# Nanobody variants against a Pseudomonadota terminase

The target was a terminase from Pseudomonadota, possibly a single domain of the full protein.

Target sequence: MRTMNYADWMKEGIRRFGPDQMDWRFVCPSCGHIANLQDWKDAGASSRQAAFSCVGRYLNDPVVSKNTFKNTGGPCDYAGGGLIGLNPVEIVMEGERNTRVFEFADA

Starting nanobody: QVQLVESGGALVQPGGSLRLSCAASGFTVSHYDMRWYRQAPGKEREWVAGMLVMIDLTSYEDSVKGRFTISRDDARNTVYLQMNSLKPEDTAVYYCNVDSDDDYWGQGTQVTVSS

Folding the sequences together gives this model.
């Protein structure tokens, strides 16, 4: 697990994907699925759920559970707040709770 | 072309309220972190409030917590700063800012709080 302050995390996201955060791509630590923020929004997830739980949780497709913890390329039903917390990046903000998120995908 | 236009600044008495607006064009406000800053005469520009896309978070400088609220209207592509219980130390030019490659700023709107 690695820790980043929010400002550095923002600079890295902008460097990889540009300033429009809907284009930012993340890797599910459970199944390896790559999704951008728009994909979570299209699936009906909230901004709080994006890059926290796999996009598969918000798809109405029962086969996603077959991919969970299987590194198949997903998507899967991994939940970031579950008993097995795999989220590898901790974001630190002054005066706010830390949160743990998915790693950025390659640009 | 990116533009930010602040409005709503006025002279108000202590304890009063104002709502500032930041009308944006050239980008979609819900895709970017949006911030309010202020600058009092003879002081450095200071951060006041932020609205973050990731983490779905609003955050505030300690002296304004509980009094100021940042919000947005996606249909109007506009960010707001609701300021309640205003104090003389809130007197400043208020600026909105979008967090992008070039850190774009508006022209500012003057808020004056005095008896």
């Amino acid at each position: 697990m690695r820790t980043m302050n929010y400002a550095d995390w923002m600079k890295e996201g902008i460097r990889r994907f540009g300033p429009d955060q809907m284009d930012w791509r993340f890797v599910c630590p459970s199944c390896g699925h790559i999704a951008n923020l728009q994909d979570w929004k299209d699936a009906g997830a909230s901004s709080r759920q994006a890059a926290f739980s796999c996009v598969g949780r918000y798809l109405n497709d029962p086969v996603v559970s077959k991919n969970t913890f299987k590194n198949t390329g997903g998507p899967c039903d991994y939940a970031g707040g579950g008993l097995i917390g795999l989220n590898p990046v901790e974001i630190v903000m002054e005066g706010e709770r830390n949160t743990r998120v998915f790693e950025f995908a390659d640009a | 072309q990116v533009q930010l236009v602040e409005s709503g600044g006025a002279l108000v008495q202590p304890g009063g309220s104002l709502r500032l607006s930041c009308a944006a064009s050239g980008f979609t406000v819900s895709h970017y972190d949006m911030r309010w800053y202020r600058q009092a005469p003879g002081k450095e520009r200071e951060w006041v409030a932020g609205m973050l896309v990731m983490i779905d978070l609003t955050s505030y400088e300690d002296s304004v917590k509980g009094r100021f609220t940042i919000s947005r209207d996606d249909a109007r592509n506009t960010v707001y700063l609701q300021m309640n219980s205003l104090k003389p130390e809130d007197t400043a030019v208020y600026y909105c800012n979008v967090d992008s490659d070039d850190d774009y700023w508006g022209q500012g709107t003057q808020v004056t709080v005095s008896s």

The site on the target combined an exposed stretch from Pro19 to Met22, hydrophobic residues including Tyr6, Trp9, Phe26, Leu37 and Met93, and a helical segment carrying Ser47 and Arg48. In the starting nanobody, CDR1 residues 31 to 33 lay along the exposed stretch, CDR2 residues 52 to 57 reached across the hydrophobic residues to Ser47 and Arg48, and CDR3 touched the target's Pro19. Numbering is sequential along each chain and follows no antibody scheme.

Every structure and binding outcome here was computed, and none was measured.

## 1. D56S and D101T

Together, D56S in CDR2 and D101T in CDR3 were predicted to stabilize the complex relative to the starting design. Asp56 had rested against the target's Ser47 and Arg48. Ser56 kept the Arg48 contact and formed hydrogen bonds to Ser47 and, through its backbone, to Arg48. Thr101 only grazed the target's Ile14 and Pro19, and the binder's Ser100 lost its contact with Pro19. The small hydroxyl side chain plausibly fitted the helical segment better, although neither replacement was tested alone. Both were carried forward.

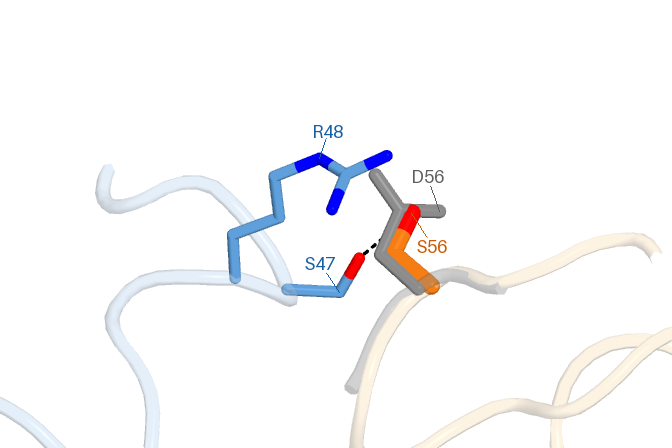
D56S beside target Ser47 and Arg48, with the old side chain in gray, the new one in orange and target residues in blue. In every panel, a dashed line is a polar contact in that particular model; the discussion ignores those that don't recur across predictions.

## 2. V53H and L57K

The CDR2 pair V53H and L57K was predicted to be severely damaging compared with the best design so far. Val53 had contacted the target's Gln21, and Leu57 its Met93 and Glu96. The variant could not be placed reliably, so a cost from exchanging hydrophobic side chains for polar ones remained a guess.

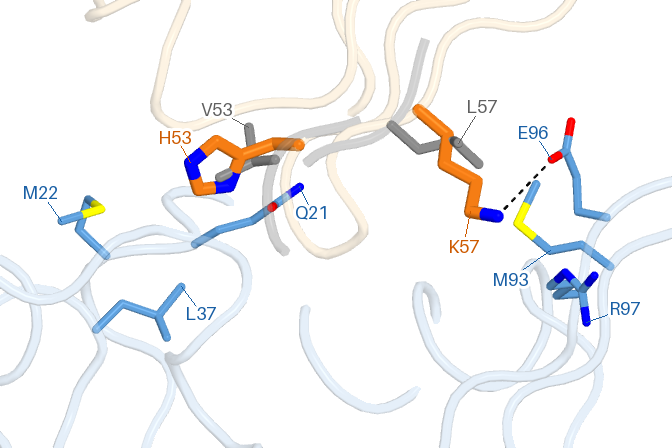
V53H and L57K with target Gln21, Met22, Leu37, Met93, Glu96 and Arg97.

## 3. Y32N and T101S

With Y32N in CDR1 and T101S in CDR3, the nanobody was predicted to bind far more weakly. Tyr32 had lain against the target's Pro19 and Asp20, whereas Thr101 had hardly reached the surface. No dependable arrangement emerged for the variant. Aromatic rings often stack well on proline, making the loss of tyrosine the likelier cause.

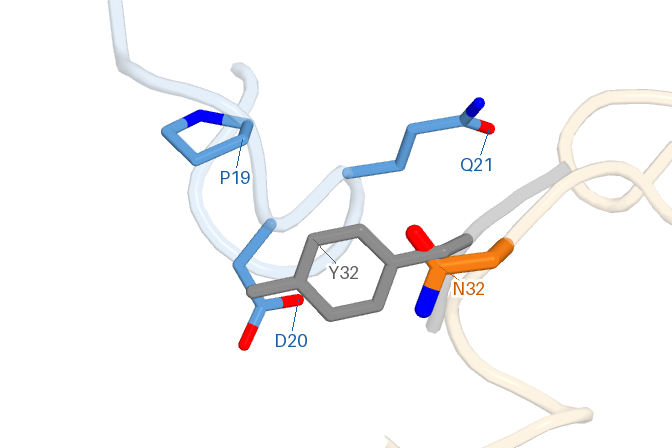
Y32N near target Pro19, Asp20 and Gln21.

## 4. D33I and S56G

Combining D33I with S56G was expected to reduce affinity sharply. Asp33 had formed hydrogen bonds to the target's Tyr6 and Gln21 and touched Met10, while Ser56 had bonded to the target's Ser47. Neither isoleucine nor glycine offers side-chain hydrogen bonds, so either could have contributed, but the new complex was too uncertain to interpret.

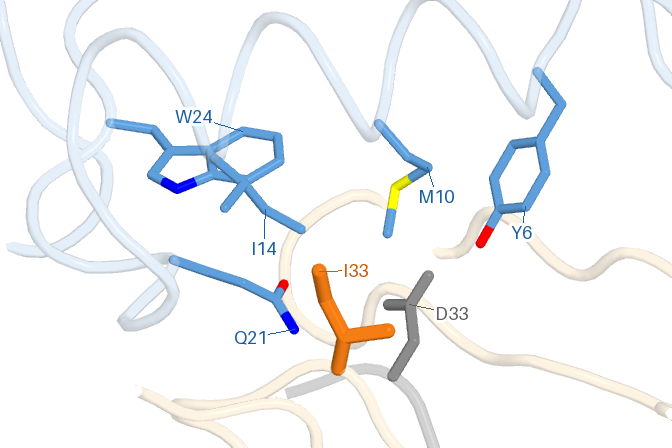
D33I among target Tyr6, Met10, Ile14, Gln21 and Trp24.

## 5. L52M

The single CDR2 replacement L52M was predicted to be advantageous. Met52 lay against the target's Tyr6 and Met93, just as Leu52 had, so the contacts alone did not explain the gain. The longer, unbranched methionine may have adapted more closely to these aromatic and sulfur-containing neighbors. It joined Ser56 and Thr101 in the best design so far.

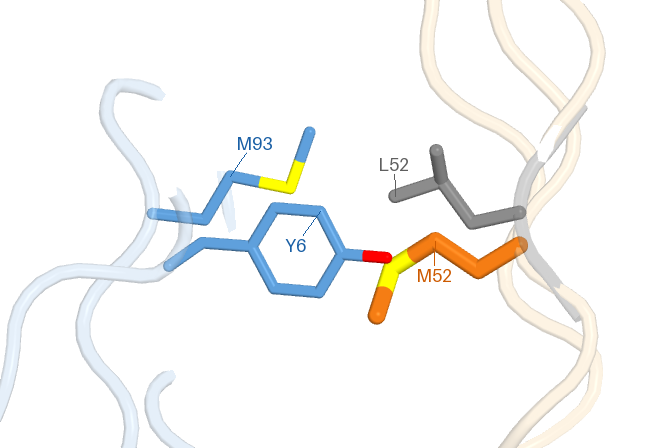
L52M beside target Tyr6 and Met93.

## 6. Y32H and S59M

Y32H together with S59M was predicted to destabilize the complex. His32 stayed against the target's Pro19 and formed a hydrogen bond to its backbone, but lacked the contact tyrosine had made with Asp20. Met59 settled against the target's Glu96, which Ser59 had only brushed. These added contacts apparently did not offset the cost of one or both replacements, and neither was kept.

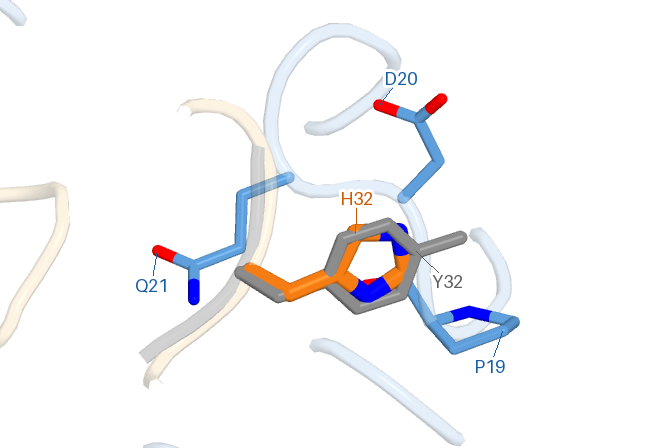
Y32H with target Pro19, Asp20 and Gln21.

## 7. D33Y and S59N

Much weaker binding was predicted for the variant carrying D33Y and S59N. Its position on the target was unresolved. Ser59 had been at the margin of the interface, so suspicion fell mainly on putting a bulky ring where the compact Asp33 had bonded to the target's Tyr6 and Gln21.

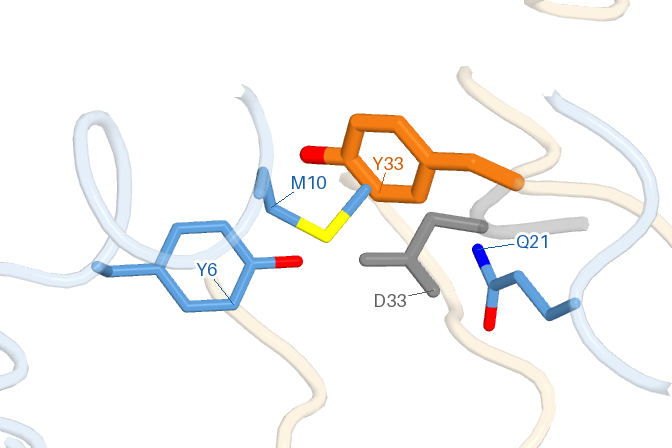
D33Y near target Tyr6, Met10 and Gln21.

## 8. Y32W and T101V

The replacements Y32W and T101V were predicted to be highly damaging. No trustworthy contacts could be read from the model. Tryptophan preserved aromatic character, but its larger ring system may not have fitted where Tyr32 met the target's Pro19 and Asp20. A contribution from the binder's Val101 could not be excluded.

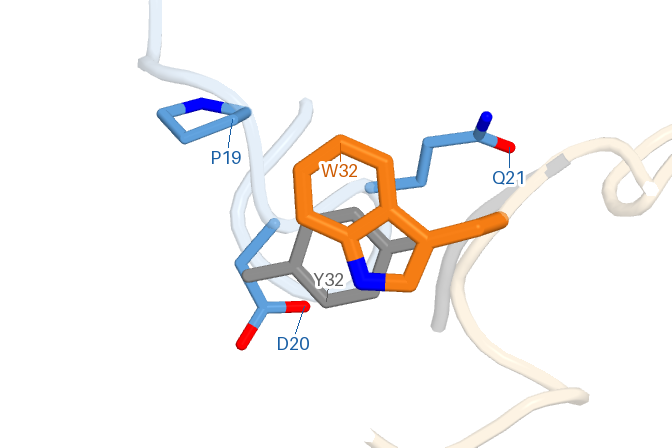
Y32W beside target Pro19, Asp20 and Gln21.

## 9. I55L and S59T

In CDR2, I55L and S59T were predicted to be tolerated, with essentially no change in affinity. Leu55 retained isoleucine's contact with the target's Thr99, reached Met93 and made a backbone hydrogen bond to Arg48. Thr59 sat more fully against the target's Glu96 than serine had. The extra contacts from these conservative changes brought no net benefit, and the best design so far kept Ile55 and Ser59.

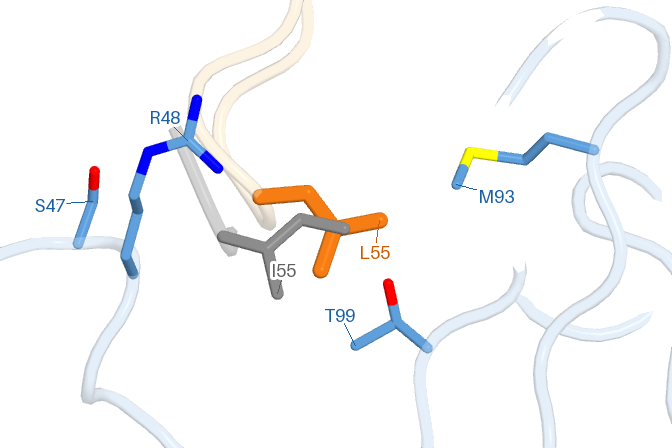
I55L among target Ser47, Arg48, Met93 and Thr99.

## 10. D33P

On its own, D33P was expected to reduce affinity greatly. The variant had no reliable placement on the target. Proline cannot reproduce aspartate's hydrogen bonds to the target's Tyr6 and Gln21, and it also constrains the backbone. The result isolated position 33 as sensitive, without separating lost bonding from a change in loop shape.

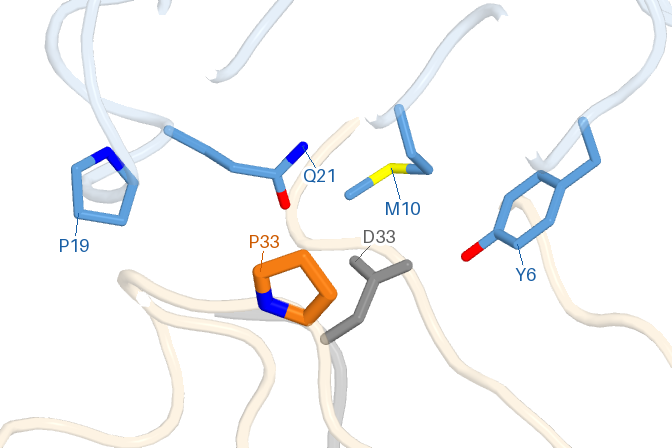
D33P with target Tyr6, Met10, Pro19 and Gln21.

## 11. D33I and M54F

Pairing D33I with M54F was predicted to destabilize the complex severely. Met54 had occupied a hydrophobic patch formed by the target's Trp9, Phe26 and Leu37. A rigid phenyl ring might have crowded that patch, but the loss of the binder's Asp33 could have been sufficient by itself. The modelled complex was too doubtful to distinguish these possibilities.

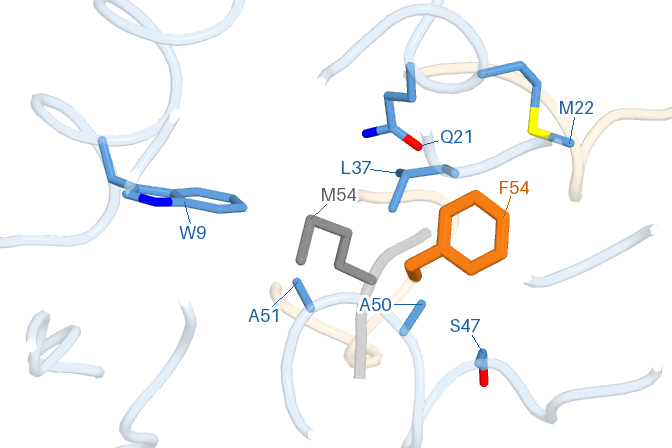
M54F among target residues including Trp9, Gln21, Met22 and Leu37.

## 12. S30E and I55V

A nanobody with S30E and I55V was predicted to bind more weakly. Ser30 had skimmed the target's Met22, whereas Glu30 formed a salt bridge with its Lys41. Val55 gained a hydrogen bond between its backbone and that of the target's Ser47 but lost the contact with Thr99, and the binder's Leu57 no longer rested on the target's Glu96. Reduced CDR2 packing may have outweighed the new polar interactions, since surface salt bridges often contribute little.

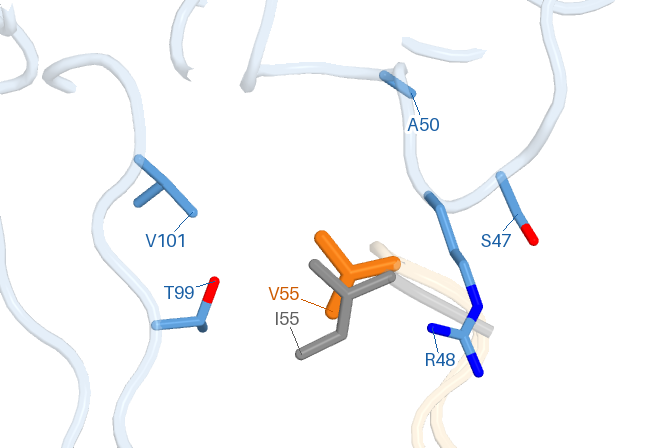
I55V near target Ser47, Arg48, Ala50, Thr99 and Val101.

## 13. V53T

V53T alone was predicted to be strongly damaging. Val53 had sat against the target's Gln21, while Thr53 made only glancing contact with Gln21 and Ser47. The binder's Met54 picked up a contact with Gln21. Threonine resembles valine in shape but substitutes a hydroxyl for a methyl group, suggesting that this position favored a nonpolar surface. The modest contact changes did not fully explain the size of the loss.

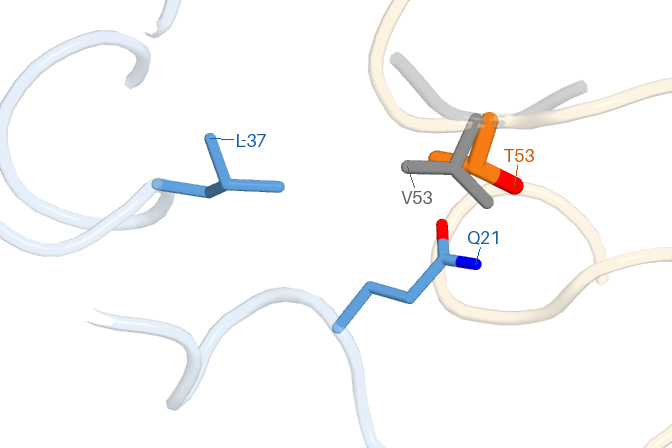
V53T beside target Gln21 and Leu37.

## 14. Y32R and T101S

Y32R with T101S was expected to leave affinity about unchanged. Arg32 kept contact with the target's Pro19 but not Asp20, Ser101 had no persistent partner, and the binder's Ile55 lost contact with the target's Thr99. Arginine's long side chain and flat end may have covered proline much as tyrosine did. The tolerance of T101S here also pointed toward Y32N as the problem in variant 3. The best design so far stayed as it was.

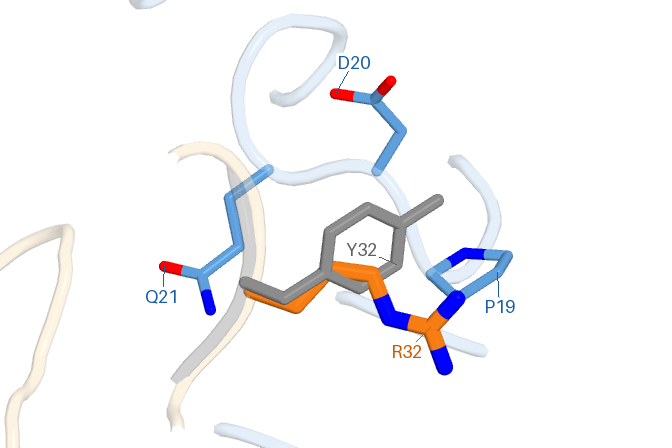
Y32R with target Pro19, Asp20 and Gln21.

## 15. M54T and L57T

The CDR2 replacements M54T and L57T were expected to enhance affinity. Thr54 preserved methionine's contacts with the target's Trp9, Phe26 and Leu37 while adding side-chain and backbone hydrogen bonds to Gln21. Thr57 only brushed the target's Met93, giving up leucine's packing there and on Glu96. The binder's Ile55 exchanged its contact with the target's Thr99 for one with Trp9.

Threonine's methyl and hydroxyl groups plausibly suited position 54, where a hydrophobic patch bordered a polar residue, although the two replacements were not separated. Both entered the best design so far.

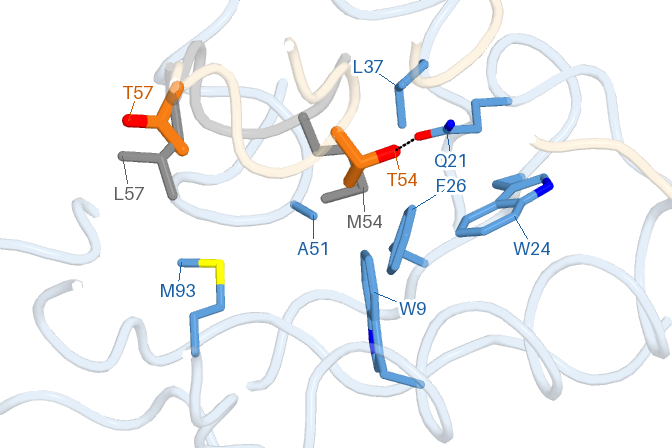
M54T and L57T with target residues including Trp9, Gln21, Phe26, Leu37 and Met93.

## 16. V53F

Weaker binding was predicted for V53F. Phe53 retained valine's contact with the target's Gln21 and extended to Met22 and Leu37, while the binder's Ser59 gained a hydrogen bond to the target's Glu96. These additions did not account for the decline, though accommodating the ring may have strained the loop. Val53 was retained.

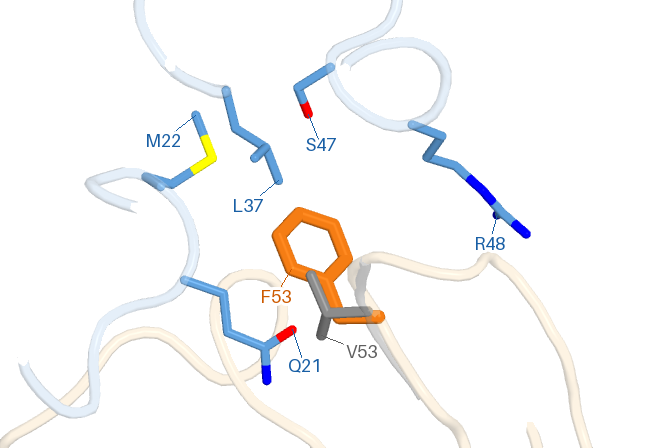
V53F among target Gln21, Met22, Leu37, Ser47 and Arg48.

## 17. Y32D

The CDR1 replacement Y32D was predicted to destabilize the complex greatly. No credible binding geometry was obtained. Aspartate removed the broad surface that had covered the target's Pro19 and would have brought a negative charge near its Asp20, both plausible penalties.

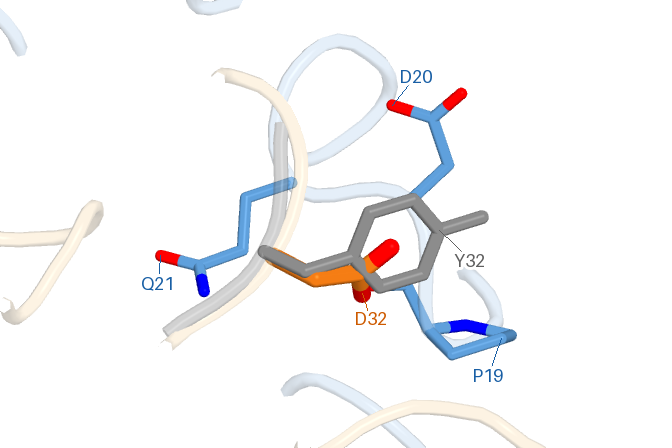
Y32D laid onto the earlier design's pose, with target Pro19, Asp20 and Gln21.

## 18. D33R

With D33R, the nanobody was predicted to bind much more weakly. Its placement was uncertain. Arginine is long, positive and a hydrogen-bond donor, so it probably could not stand in for a short acceptor next to the target's Tyr6 and Gln21.

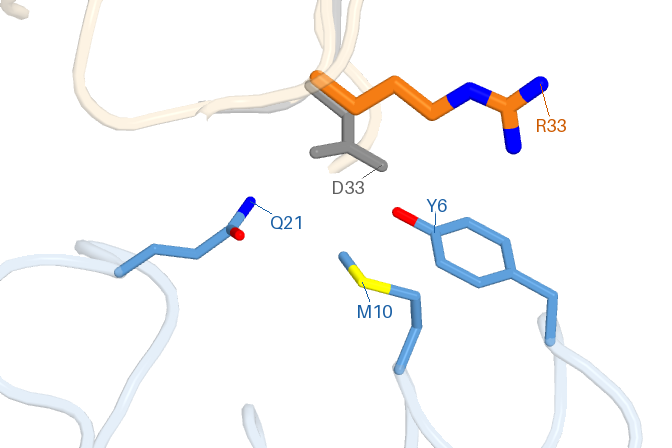
D33R superimposed on the earlier design's pose, with target Tyr6, Met10 and Gln21.

## 19. D33I and T54F

D33I combined with T54F was predicted to be very damaging. Asp33 and Thr54 had both formed hydrogen bonds to the target's Gln21, which neither new side chain could supply. The model gave no reliable view of the new contacts, and because phenylalanine at position 54 was only tried alongside D33I, its own effect remained unknown.

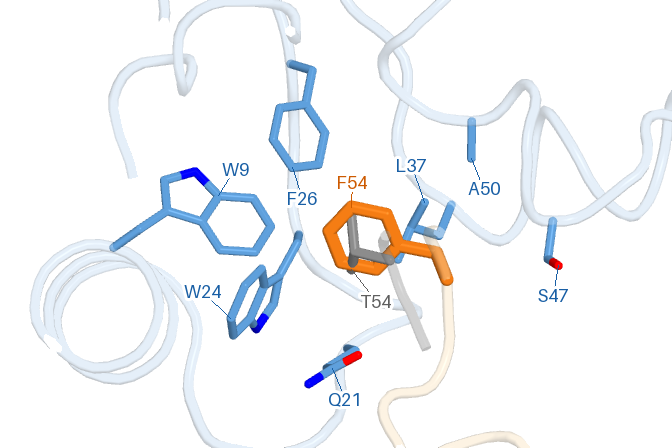
T54F among target residues including Trp9, Gln21, Phe26 and Leu37.

## The resulting design and the target's preferences

The best design overall was variant 15, which carried L52M, M54T, D56S, L57T and D101T. It was predicted to bind far more tightly than the starting nanobody, and its interface was modelled with confidence.

Final sequence: QVQLVESGGALVQPGGSLRLSCAASGFTVSHYDMRWYRQAPGKEREWVAGMMVTISTTSYEDSVKGRFTISRDDARNTVYLQMNSLKPEDTAVYYCNVDSTDDYWGQGTQVTVSS

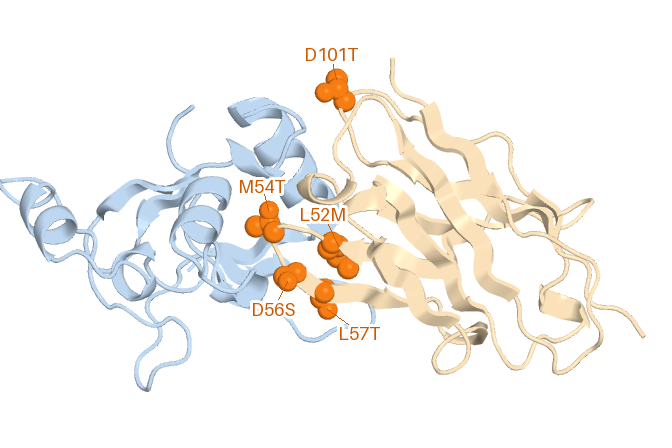
The whole final complex, with the target in pale blue, the binder in pale orange and side chains that differ from the start as orange spheres.

The predictions favored an interface carried by CDR1 and CDR2, both engaging the target's Gln21. In CDR1, they favored the short acceptor Asp33 for bonding to the target's Tyr6 and Gln21, and Tyr32 for covering its Pro19 and Asp20, with arginine a possible alternative to tyrosine. The binder's His31 bonded to the target's Asp20 and Gln21 but was never varied.

In CDR2, the predictions favored flexible Met52 against the target's Tyr6 and Met93, and small, nonpolar Val53 against its Gln21. Hydrophobic Ile55 ended up against the target's Tyr6, Trp9, Ile91 and Met93, and leucine had been tolerated there in an earlier design. Small hydroxyl side chains appeared to suit positions 54 and 56, bonding to the target's Gln21 and Ser47 respectively, though each arrived with a second replacement. Binder positions 57 and 101 finished with little direct contact.

The predictions argued against replacing the binder's Asp33, putting a short polar or acidic residue (and probably tryptophan) at position 32, or making position 53 polar or bulky. Extra contacts alone were a poor guide, as several variants gained them without any improvement in predicted affinity.